# Refining a minibinder against the bacterial protein CR982_06325

The target was the UPF0102 protein CR982_06325, from Bacteria. The binder was a minibinder of 86 residues.

Target sequence: MDSRALGNIGETKASKYLEAKGFIIVERNYHYSRFSEIDIIAKKGDTYVFVEVKSDFKGNFGDPLLWINNRKIRNISKAAFAYIHKKKINNYNFRFDVITITKVENDFKINHIENSFEPIL

Starting design: GPTLKEVYEQILSVVAETEREQGGPEKASGPILAKALKEYFSKKSDPLSKEVVEQLNRIQSYPEEEQAIYVAILPFIWKRRVQKAQ

Predicted starting complex, target first:
Amino acid sequence: MDSRALGNIGETKASKYLEAKGFIIVERNYHYSRFSEIDIIAKKGDTYVFVEVKSDFKGNFGDPLLWINNRKIRNISKAAFAYIHKKKINNYNFRFDVITITKVENDFKINHIENSFEPIL
Amino acid sequence: GPTLKEVYEQILSVVAETEREQGGPEKASGPILAKALKEYFSKKSDPLSKEVVEQLNRIQSYPEEEQAIYVAILPFIWKRRVQKAQ
């Protein structure tokens, strides 16, 4: 199974989900550095939302924090801070969300966990 | 000790004063701002000021060219905490 193709499907489904919920997709696959990247940057009202997308095709329905560690949080935080600094959007609120996409038979279930983690400086 | 809002305002005040001393915002590098903030808050013993110092210690552990990113975000992190407390 091509994990890159599955990741692209997951991000596209997450983007459509967010748009249907009234978010504006600002950017996808933002790369600050090799290890510091953000899957989706979205905006709703006065808030920028930095979204990590995880496709769970093996039915791992547990707490998303079971797969995300402090190193991953720090890398995502660094990318988000660089983005905020570069775009001069310091007047906006921001948060970090996780979207998990689980394949169930012939369909996909989307779970949107708002304010999933706090950034690490 | 100070409230969350007072700490936020102290961070803003130190940044503004340091920028003025350096000749404008573009002249106040990340390392200069981090040093000034750390000097100010290190003189205080309350838990919130100690938290700021620990954040600045972490910021100073990053390469100098990246410190501007973290220093610029520091007031924003505290503003967020003030908003959540209300």
């Amino acid at each position: 199974m091509d994990s890159r193709a599955l990741g692209n499907i997951g991000e596209t489904k997450a983007s459509k989900y967010l748009e249907a919920k009234g978010f504006i997709i600002v950017e996808r696959n933002y790369h600050y550095s090799r290890f510091s990247e953000i899957d989706i940057i979205a905006k709703k009202g006065d808030t920028y939302v930095f979204v990590e997308v995880k496709s769970d095709f093996k039915g791992n329905f547990g707490d998303p924090l079971l797969w995300i560690n402090n190193r991953k949080i720090r890398n995502i935080s660094k990318a988000a801070f660089a983005y905020i600094h570069k775009k001069k959007i310091n007047n906006y609120n921001f948060r970090f969300d996780v979207i998990t996409i689980t394949k169930v038979e012939n369909d996909f279930k989307i779970n949107h966990i708002e304010n999933s983690f706090e950034p690490i400086l | 000790g100070p409230t969350l809002k007072e700490v936020y305002e102290q961070i803003l005040s130190v940044v503004a004063e340091t920028e003025r001393e350096q000749g404008g915002p573009e002249k106040a590098s990340g390392p200069i701002l981090a040093k000034a903030l750390k000097e100010y808050f290190s003189k205080k013993s309350d838990p919130l000021s100690k938290e700021v110092v620990e954040q600045l210690n972490r910021i100073q552990s990053y390469p100098e060219e990246e410190q501007a990113i973290y220093v610029a975000i520091l007031p924003f992190i505290w503003k967020r905490r003030v908003q959540k407390a209300q």

Every structure and every verdict below is a structure prediction model's opinion of the interface; nothing was measured at the bench.

The starting design sat on the target mainly through its helix 4, with help from helix 3 and the loop between them. At the centre, the binder's Ile69, Tyr70 and Ile73 lay against a target helix, where they met Phe81, Ala82, Ile84 and His85. At one edge, the binder's Gln55, Arg58 and Tyr62 gathered around Leu121, the target's last residue, and the side chains of Arg58 and Tyr62 hydrogen-bonded to its backbone. Charged pairs framed the rest: binder Glu66 with target Lys78, and binder Arg80 and Lys84 with target Glu118. In each round, mutations were made to the best design so far, called the reference.

1. The first round combined p.Tyr62Ile and p.Ile69Tyr. In the reference, Tyr62, in the loop, packed against target Leu121 and hydrogen-bonded to its backbone. Ile69, on helix 4, lay among target Tyr32, Phe81, Ala82 and His85. All told, the double variant was predicted to bind the target far more weakly, and the reference stayed as it was. The model could not place either new side chain with confidence. A likely reason is that isoleucine cannot make tyrosine's side-chain hydrogen bond, while tyrosine is bulkier than the isoleucine it replaced at 69; the round cannot separate the two.

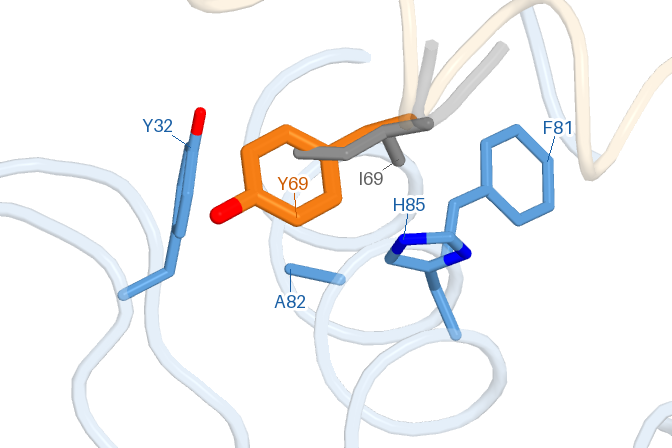
Close-up of p.Ile69Tyr, with the old side chain in gray, the new one in orange and target residues Tyr32, Phe81, Ala82 and His85 in blue. In every panel, a dashed line is a polar contact in that particular model; the description keeps to bonds found in a majority of the models.

2. Next came p.Ile69Gln with p.Ile77Ser. Ile69 still filled the same largely greasy site, while Ile77, further along helix 4, only grazed target Phe81 and Pro119. The pair was predicted to render the binder much less sticky toward the target, so neither mutation was kept. Again no trustworthy placement emerged for the new residues. Both changes put a polar side chain where a hydrophobic one had been, which probably suited this surface poorly.

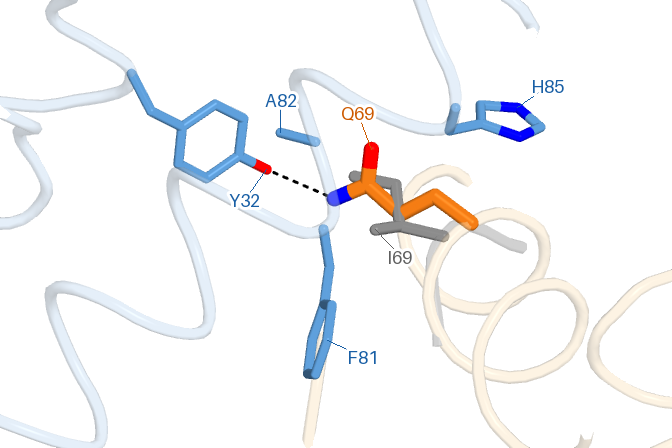
Close-up of p.Ile69Gln, with target residues Tyr32, Phe81, Ala82 and His85.

3. This round paired p.Ala72Leu with p.Phe76His, both on helix 4. Ala72 made only slight contact with target His85 and Asn90; Phe76 packed against target Asn90 and Phe94. Together they were predicted to make the binder bind the target better, and both were carried forward into a new reference. Leu72 now packed against His85, and His76 reached Phe81, Phe94 and Pro119. Nearby, binder Ile59 and Ile73 both gained contact with Leu121, though Ile73 left Ile84 and Tyr70 left Phe81. The larger side chain at 72 plausibly covered more of the target, but the share owed to each mutation is unknown.

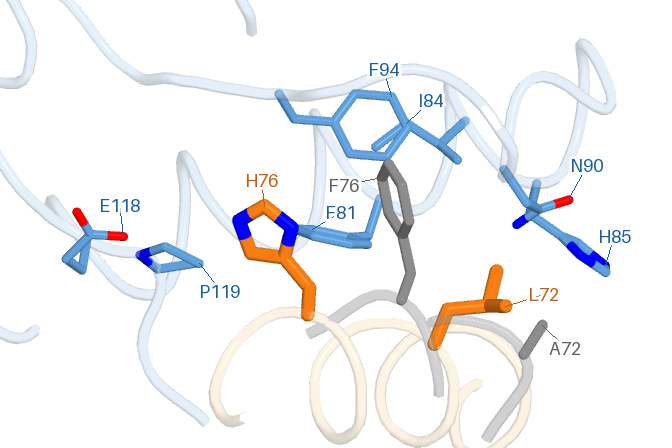
Close-up of p.Phe76His and p.Ala72Leu, with target residues Phe81, Ile84, His85, Asn90, Phe94, Glu118 and Pro119.

4. The mutations here were p.Val15Ile and p.Gln22Ala, both on helix 1. Neither original residue had a steady contact with the target. With this pair in place, the binder's predicted affinity slipped, and the reference was unchanged. The new residues did not touch the target steadily either, so the contacts leave the result unexplained.

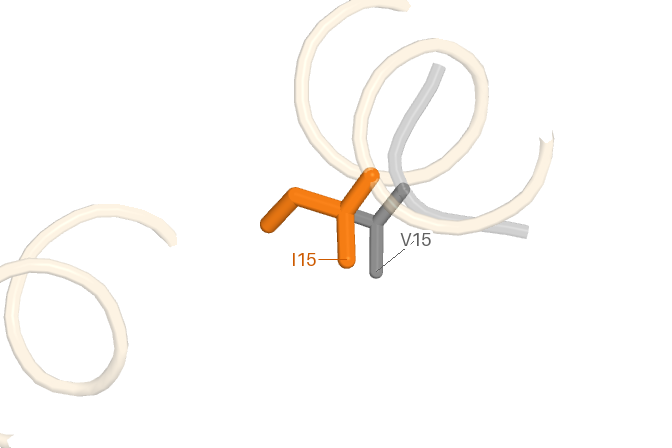
Close-up of p.Val15Ile, where no target residue is close enough to be drawn.

5. Two charged residues of helix 4 were replaced: p.Glu66Phe and p.Arg80Tyr. Glu66 held a salt bridge with target Lys78. Arg80 had one with target Glu118, along with packing against that residue and a hydrogen bond to Asn115. In silico, the double variant's affinity declined sharply relative to the reference, which was retained. No confident placement was found for Phe66 or Tyr80. Neither replacement carries the charge needed for the old salt bridges, a probable cost at both ends.

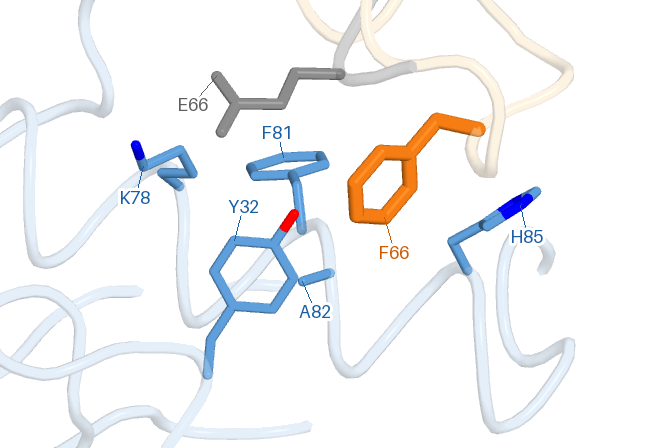
Close-up of p.Glu66Phe, with the variant laid onto the earlier design's pose and target residues Tyr32, Lys78, Phe81, Ala82 and His85.

6. The next pair was p.Ile69Val and p.Lys84Tyr. Ile69 now rested on target Tyr32, Lys78, Phe81 and Ala82, and Lys84 formed a salt bridge with Glu118. With both applied, binding to the target was presumably much reduced, and the reference stood. Val69 kept Phe81 and Ala82 but lost Tyr32 and Lys78, while Tyr84 made only faint contact with Glu118. Valine's smaller side chain and the missing positive charge at 84 may each have contributed.

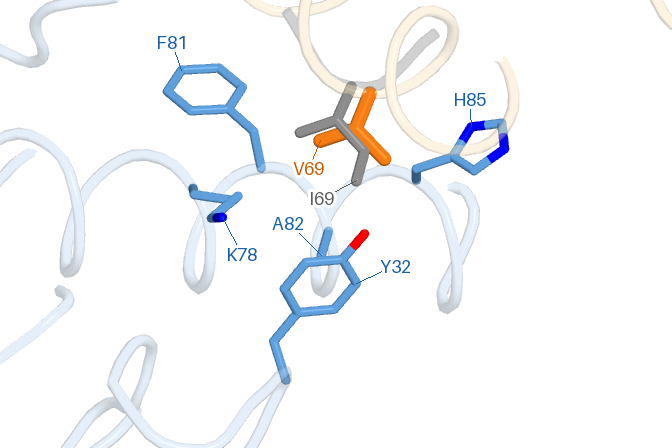
Close-up of p.Ile69Val, with target residues Tyr32, Lys78, Phe81, Ala82 and His85.

7. Here p.Tyr70Glu was joined by p.Lys79Leu. Tyr70 packed against target Lys78 and Leu121; Lys79 touched Asn93 only lightly. All told, this variant was predicted to bind the target far more weakly, so it was set aside. Glu70 did form a salt bridge with Lys78, but its contact with Leu121 was gone, and Leu79 had no steady partner. One new charge pair probably did not make up for the loss of a large aromatic surface.

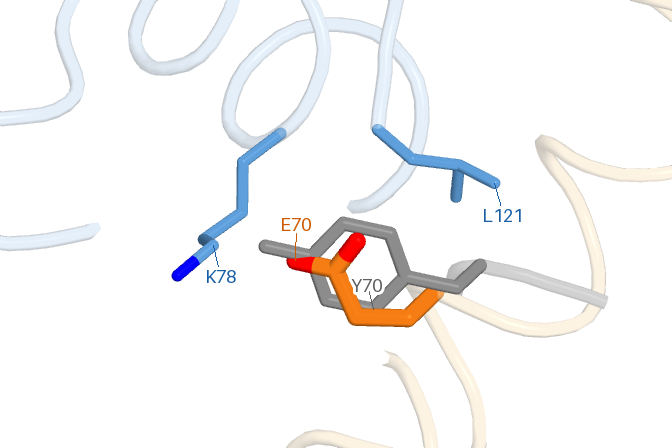
Close-up of p.Tyr70Glu, with target residues Lys78 and Leu121.

8. Round 8 tested p.Ile69Lys and p.Leu72Arg, placing two positive charges on helix 4. Ile69 contacted Tyr32, Lys78, Phe81 and Ala82 of the target, and Leu72 packed against His85. The change was predicted to leave the binder far less sticky toward the target, and the reference remained. Lys69 hydrogen-bonded to Tyr32 and packed against His85, but Arg72 merely brushed Asn90. Arg80 gained contacts with Phe94, yet the salt bridge between binder Glu66 and target Lys78 disappeared. Swapping greasy side chains for charged ones likely weakened the central packing.

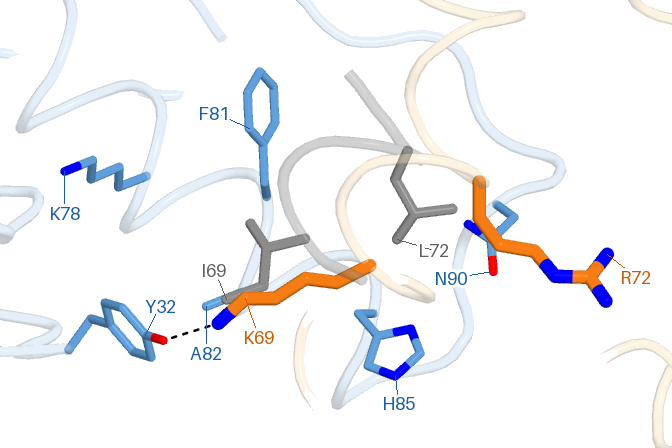
Close-up of p.Ile69Lys and p.Leu72Arg, with target residues Tyr32, Lys78, Phe81, Ala82, His85 and Asn90.

9. The mutations were p.Ile73Asn and p.Arg80Lys. Ile73 packed against target Ser77, Phe81 and Leu121, while Arg80 engaged Asn115 and Glu118. The pair was predicted to make the binder bind the target worse, and neither mutation was adopted. Asn73 hydrogen-bonded to the backbone of Phe81 and touched Ile84, but no longer reached Leu121. Lys80 kept the salt bridge with Glu118. Elsewhere, Arg58 lost its hydrogen bond to Leu121's backbone. A polar side chain at 73 seems a poor substitute for a greasy one.

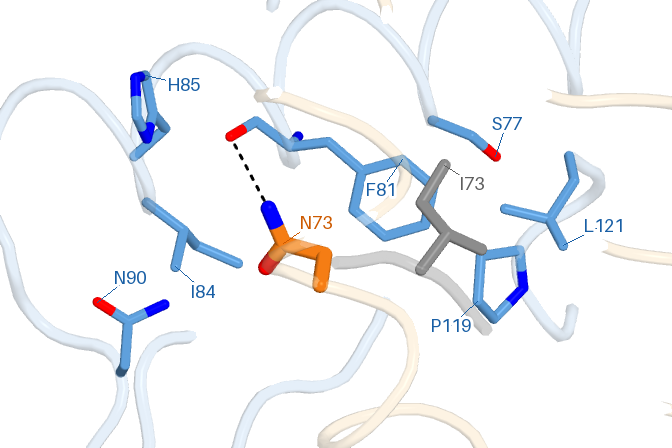
Close-up of p.Ile73Asn, with target residues Ser77, Phe81, Ile84, His85, Asn90, Pro119 and Leu121.

10. Attention moved to helix 3, with p.Arg58Phe and p.Ile59Thr. Arg58 packed against target Leu121 and hydrogen-bonded to its backbone, despite sitting near the like-charged Arg74. Ile59 also packed against Leu121. Where both mutations were made, the predicted affinity dropped steeply, and the reference was kept. Neither new residue could be placed reliably. Phenylalanine removes the repulsion from Arg74 but also the side-chain hydrogen bond, whose loss may have counted for more.

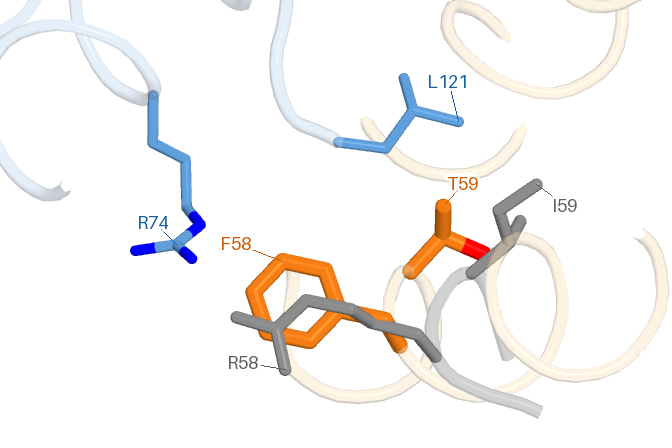
Close-up of p.Arg58Phe and p.Ile59Thr, with target residues Arg74 and Leu121.

11. Two tyrosines changed: p.Tyr62Phe and p.Tyr70Ile. Tyr62 hydrogen-bonded to the backbone of target Leu121, and Tyr70 packed against Lys78 and Leu121. In silico, affinity fell far below that of the reference, which was left alone. Phe62 had only a faint contact with Lys78, whereas Ile70 still met both of Tyr70's partners. Since phenylalanine lacks tyrosine's hydroxyl, the lost hydrogen bond is a reasonable suspect, though not an isolated one.

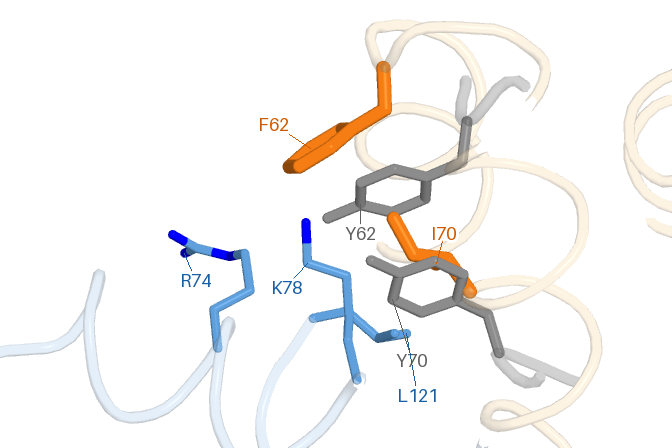
Close-up of p.Tyr70Ile and p.Tyr62Phe, with target residues Arg74, Lys78 and Leu121.

12. Back on helix 3, p.Gln55Glu accompanied p.Arg58Trp. Both original residues packed against target Leu121, and Arg58 also hydrogen-bonded to its backbone. With the two applied, binding was presumably much reduced, so they were not carried forward. Glu55 and Trp58 still packed against Leu121, and Ile77 even gained contact with Ile120. Packing was therefore preserved, but Arg58's hydrogen bond was not, which may explain part of the loss.

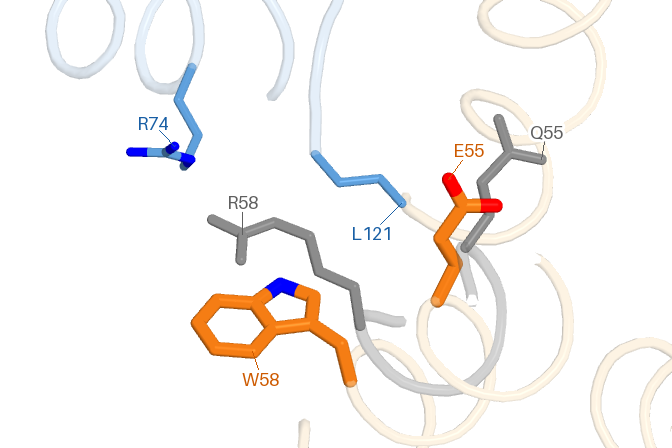
Close-up of p.Arg58Trp and p.Gln55Glu, with target residues Arg74 and Leu121.

13. The same p.Arg58Trp returned, this time with p.Ile73His. Arg58 had its usual contacts with Leu121, and Ile73 lay against target Ser77, Phe81 and Leu121. All told, the variant was predicted to bind the target far more weakly, leaving the reference in place. The model settled on no dependable position for either new side chain. Histidine is more polar than isoleucine, a plausible handicap at 73, on top of the missing arginine.

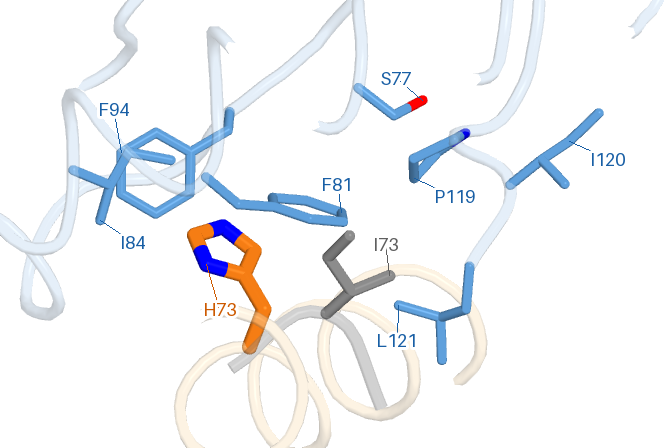
Close-up of p.Ile73His, with target residues Ser77, Phe81, Ile84, Phe94, Pro119, Ile120 and Leu121.

14. Two serines were introduced on helix 4: p.Glu66Ser and p.Ile77Ser. Glu66 held its salt bridge with target Lys78, and Ile77 now packed against Leu121. The result was a binder predicted to be much less sticky toward the target, and both mutations were dropped. Neither serine was placed with confidence. Serine is small and uncharged, so it could replace neither the salt bridge nor the greasy contact.

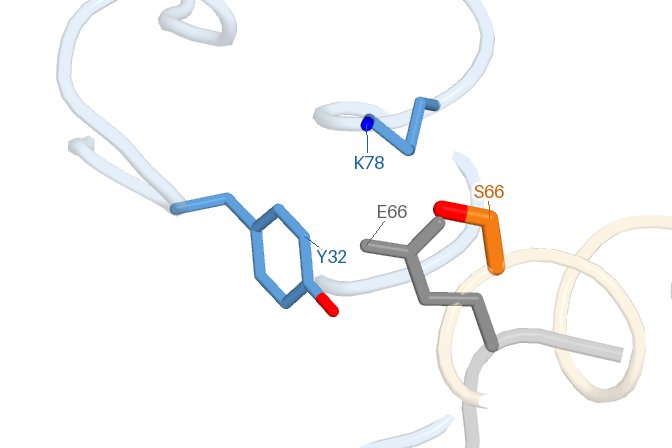
Close-up of p.Glu66Ser, with the variant laid onto the earlier design's pose and target residues Tyr32 and Lys78.

15. Here p.Ile69Lys reappeared, now beside p.Leu72Thr. Ile69 packed against Tyr32, Lys78, Phe81 and Ala82 of the target, and Leu72 against His85. Together they were predicted to make the binder bind the target much worse, and the reference held. Lys69 again hydrogen-bonded to Tyr32 and packed against His85; Thr72 only skimmed His85 and Asn90. The salt bridge from Glu66 to Lys78 was lost once more. A positive charge at 69, close to the target's own Lys78, is a likely source of trouble.

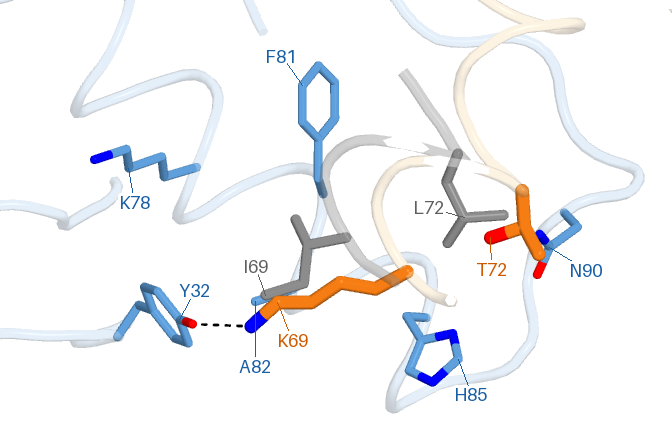
Close-up of p.Ile69Lys and p.Leu72Thr, with target residues Tyr32, Lys78, Phe81, Ala82, His85 and Asn90.

16. This round made p.Tyr70Lys and p.Ile73Ser. Tyr70 covered target Lys78 and Leu121, while Ile73 packed against Ser77, Phe81 and Leu121. With both in place, predicted affinity slipped a long way, and the reference was not replaced. The whole binder shifted on the target. Lys70 had only weak contact with Arg74 and Leu121, Ser73 kept Phe81 alone, and Gln55 and Arg58 lost their contacts with Leu121. Two smaller or more polar side chains probably gave the centre too little greasy surface.

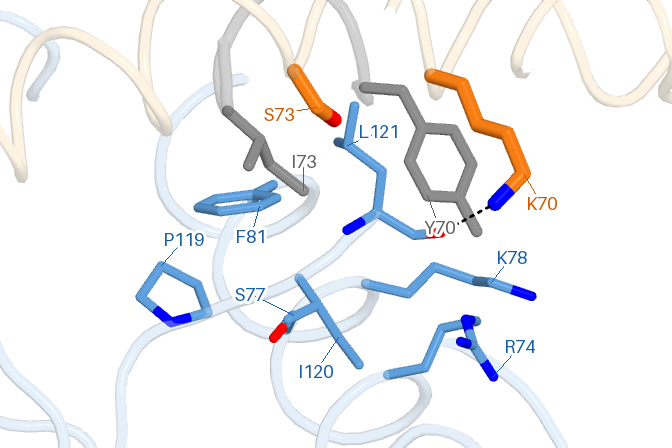
Close-up of p.Ile73Ser and p.Tyr70Lys, with target residues Arg74, Ser77, Lys78, Phe81, Pro119, Ile120 and Leu121.

17. The pair was p.Leu72Ile and p.Ile73Met, exchanging one hydrophobic residue for another at each site. Leu72 packed against target His85, and Ile73 against Ser77, Phe81 and Leu121. In silico, affinity improved greatly over the reference, and both mutations were carried forward. Ile72 now met Phe81, Ile84 and His85. Met73 kept all of Ile73's partners and added Pro119. Methionine's longer, still greasy side chain plausibly helped, although Ile72 changed at the same time.

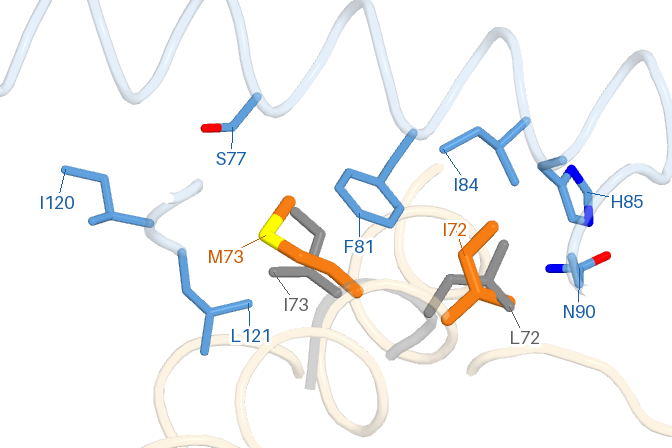
Close-up of p.Ile73Met and p.Leu72Ile, with target residues Ser77, Phe81, Ile84, His85, Asn90, Ile120 and Leu121.

18. The last round put leucine back with p.Ile72Leu and added p.Pro75Gln. Ile72 touched target Phe81, Ile84 and His85; Pro75 had no steady contact with the target. With both applied, binding was presumably enhanced, and the pair entered the reference. Leu72 packed against His85 alone, and Gln75 still made no steady contact, while binder Gln83 gained a hydrogen bond to target Asn93. That bond may have helped, but the contacts do not clearly account for the gain.

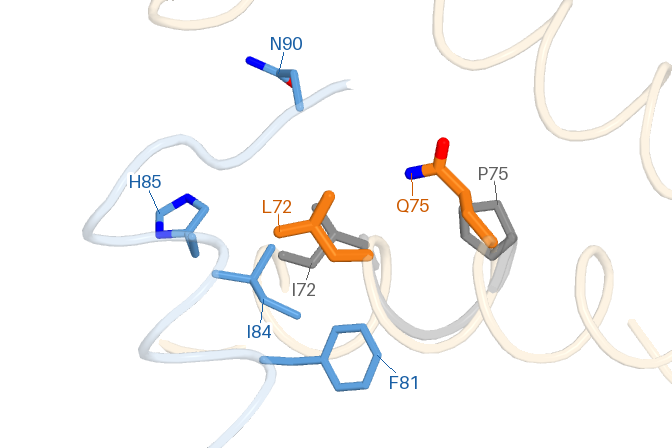
Close-up of p.Ile72Leu and p.Pro75Gln, with target residues Phe81, Ile84, His85 and Asn90.

The design from round 18 was the overall best, predicted to bind far more strongly than the start. It differs from the start by p.Ala72Leu, p.Ile73Met, p.Pro75Gln and p.Phe76His.

Final design: GPTLKEVYEQILSVVAETEREQGGPEKASGPILAKALKEYFSKKSDPLSKEVVEQLNRIQSYPEEEQAIYVLMLQHIWKRRVQKAQ

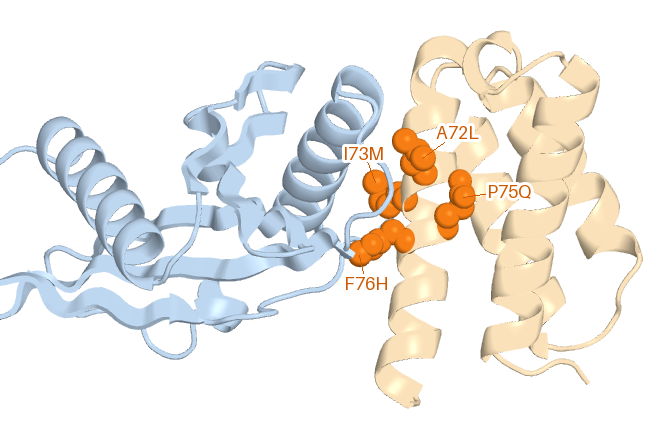
The whole final complex, with the target in pale blue, the binder in pale orange and the side chains that differ from the start as orange spheres.

**What this target wants from a binder**

The predictions favor a greasy strip along binder helix 4, laid against target Phe81, Ala82, His85 and Leu121. Position 69 is best left as isoleucine: tyrosine, glutamine, valine and lysine all appeared in losing pairs. Position 73 favors a long hydrophobic side chain. Methionine came in with the largest gain and was kept, while asparagine, histidine and serine all came with losses. Position 72 favors leucine or isoleucine over arginine or threonine, and position 77 favors isoleucine over serine. At 70, tyrosine's broad contact with Lys78 and Leu121 was not matched by glutamate, lysine or isoleucine. At 76, histidine is favored over phenylalanine, though it was tested only alongside Leu72.

Around this strip, polar groups need specific partners. The predictions favor a negative charge at 66 facing target Lys78, and positive charges at 80 and 84 facing Glu118. At 80, arginine is preferred, since even lysine, which kept the salt bridge, came with a loss. Near the target's end, Arg58 and Tyr62 are worth keeping, as both can hydrogen-bond to Leu121's backbone, and every replacement tried there accompanied a large loss. The main things to avoid are polar or charged residues in the greasy strip and uncharged ones at the salt bridges. Because every round changed two residues at once, these are well-supported leanings rather than proofs for any single position.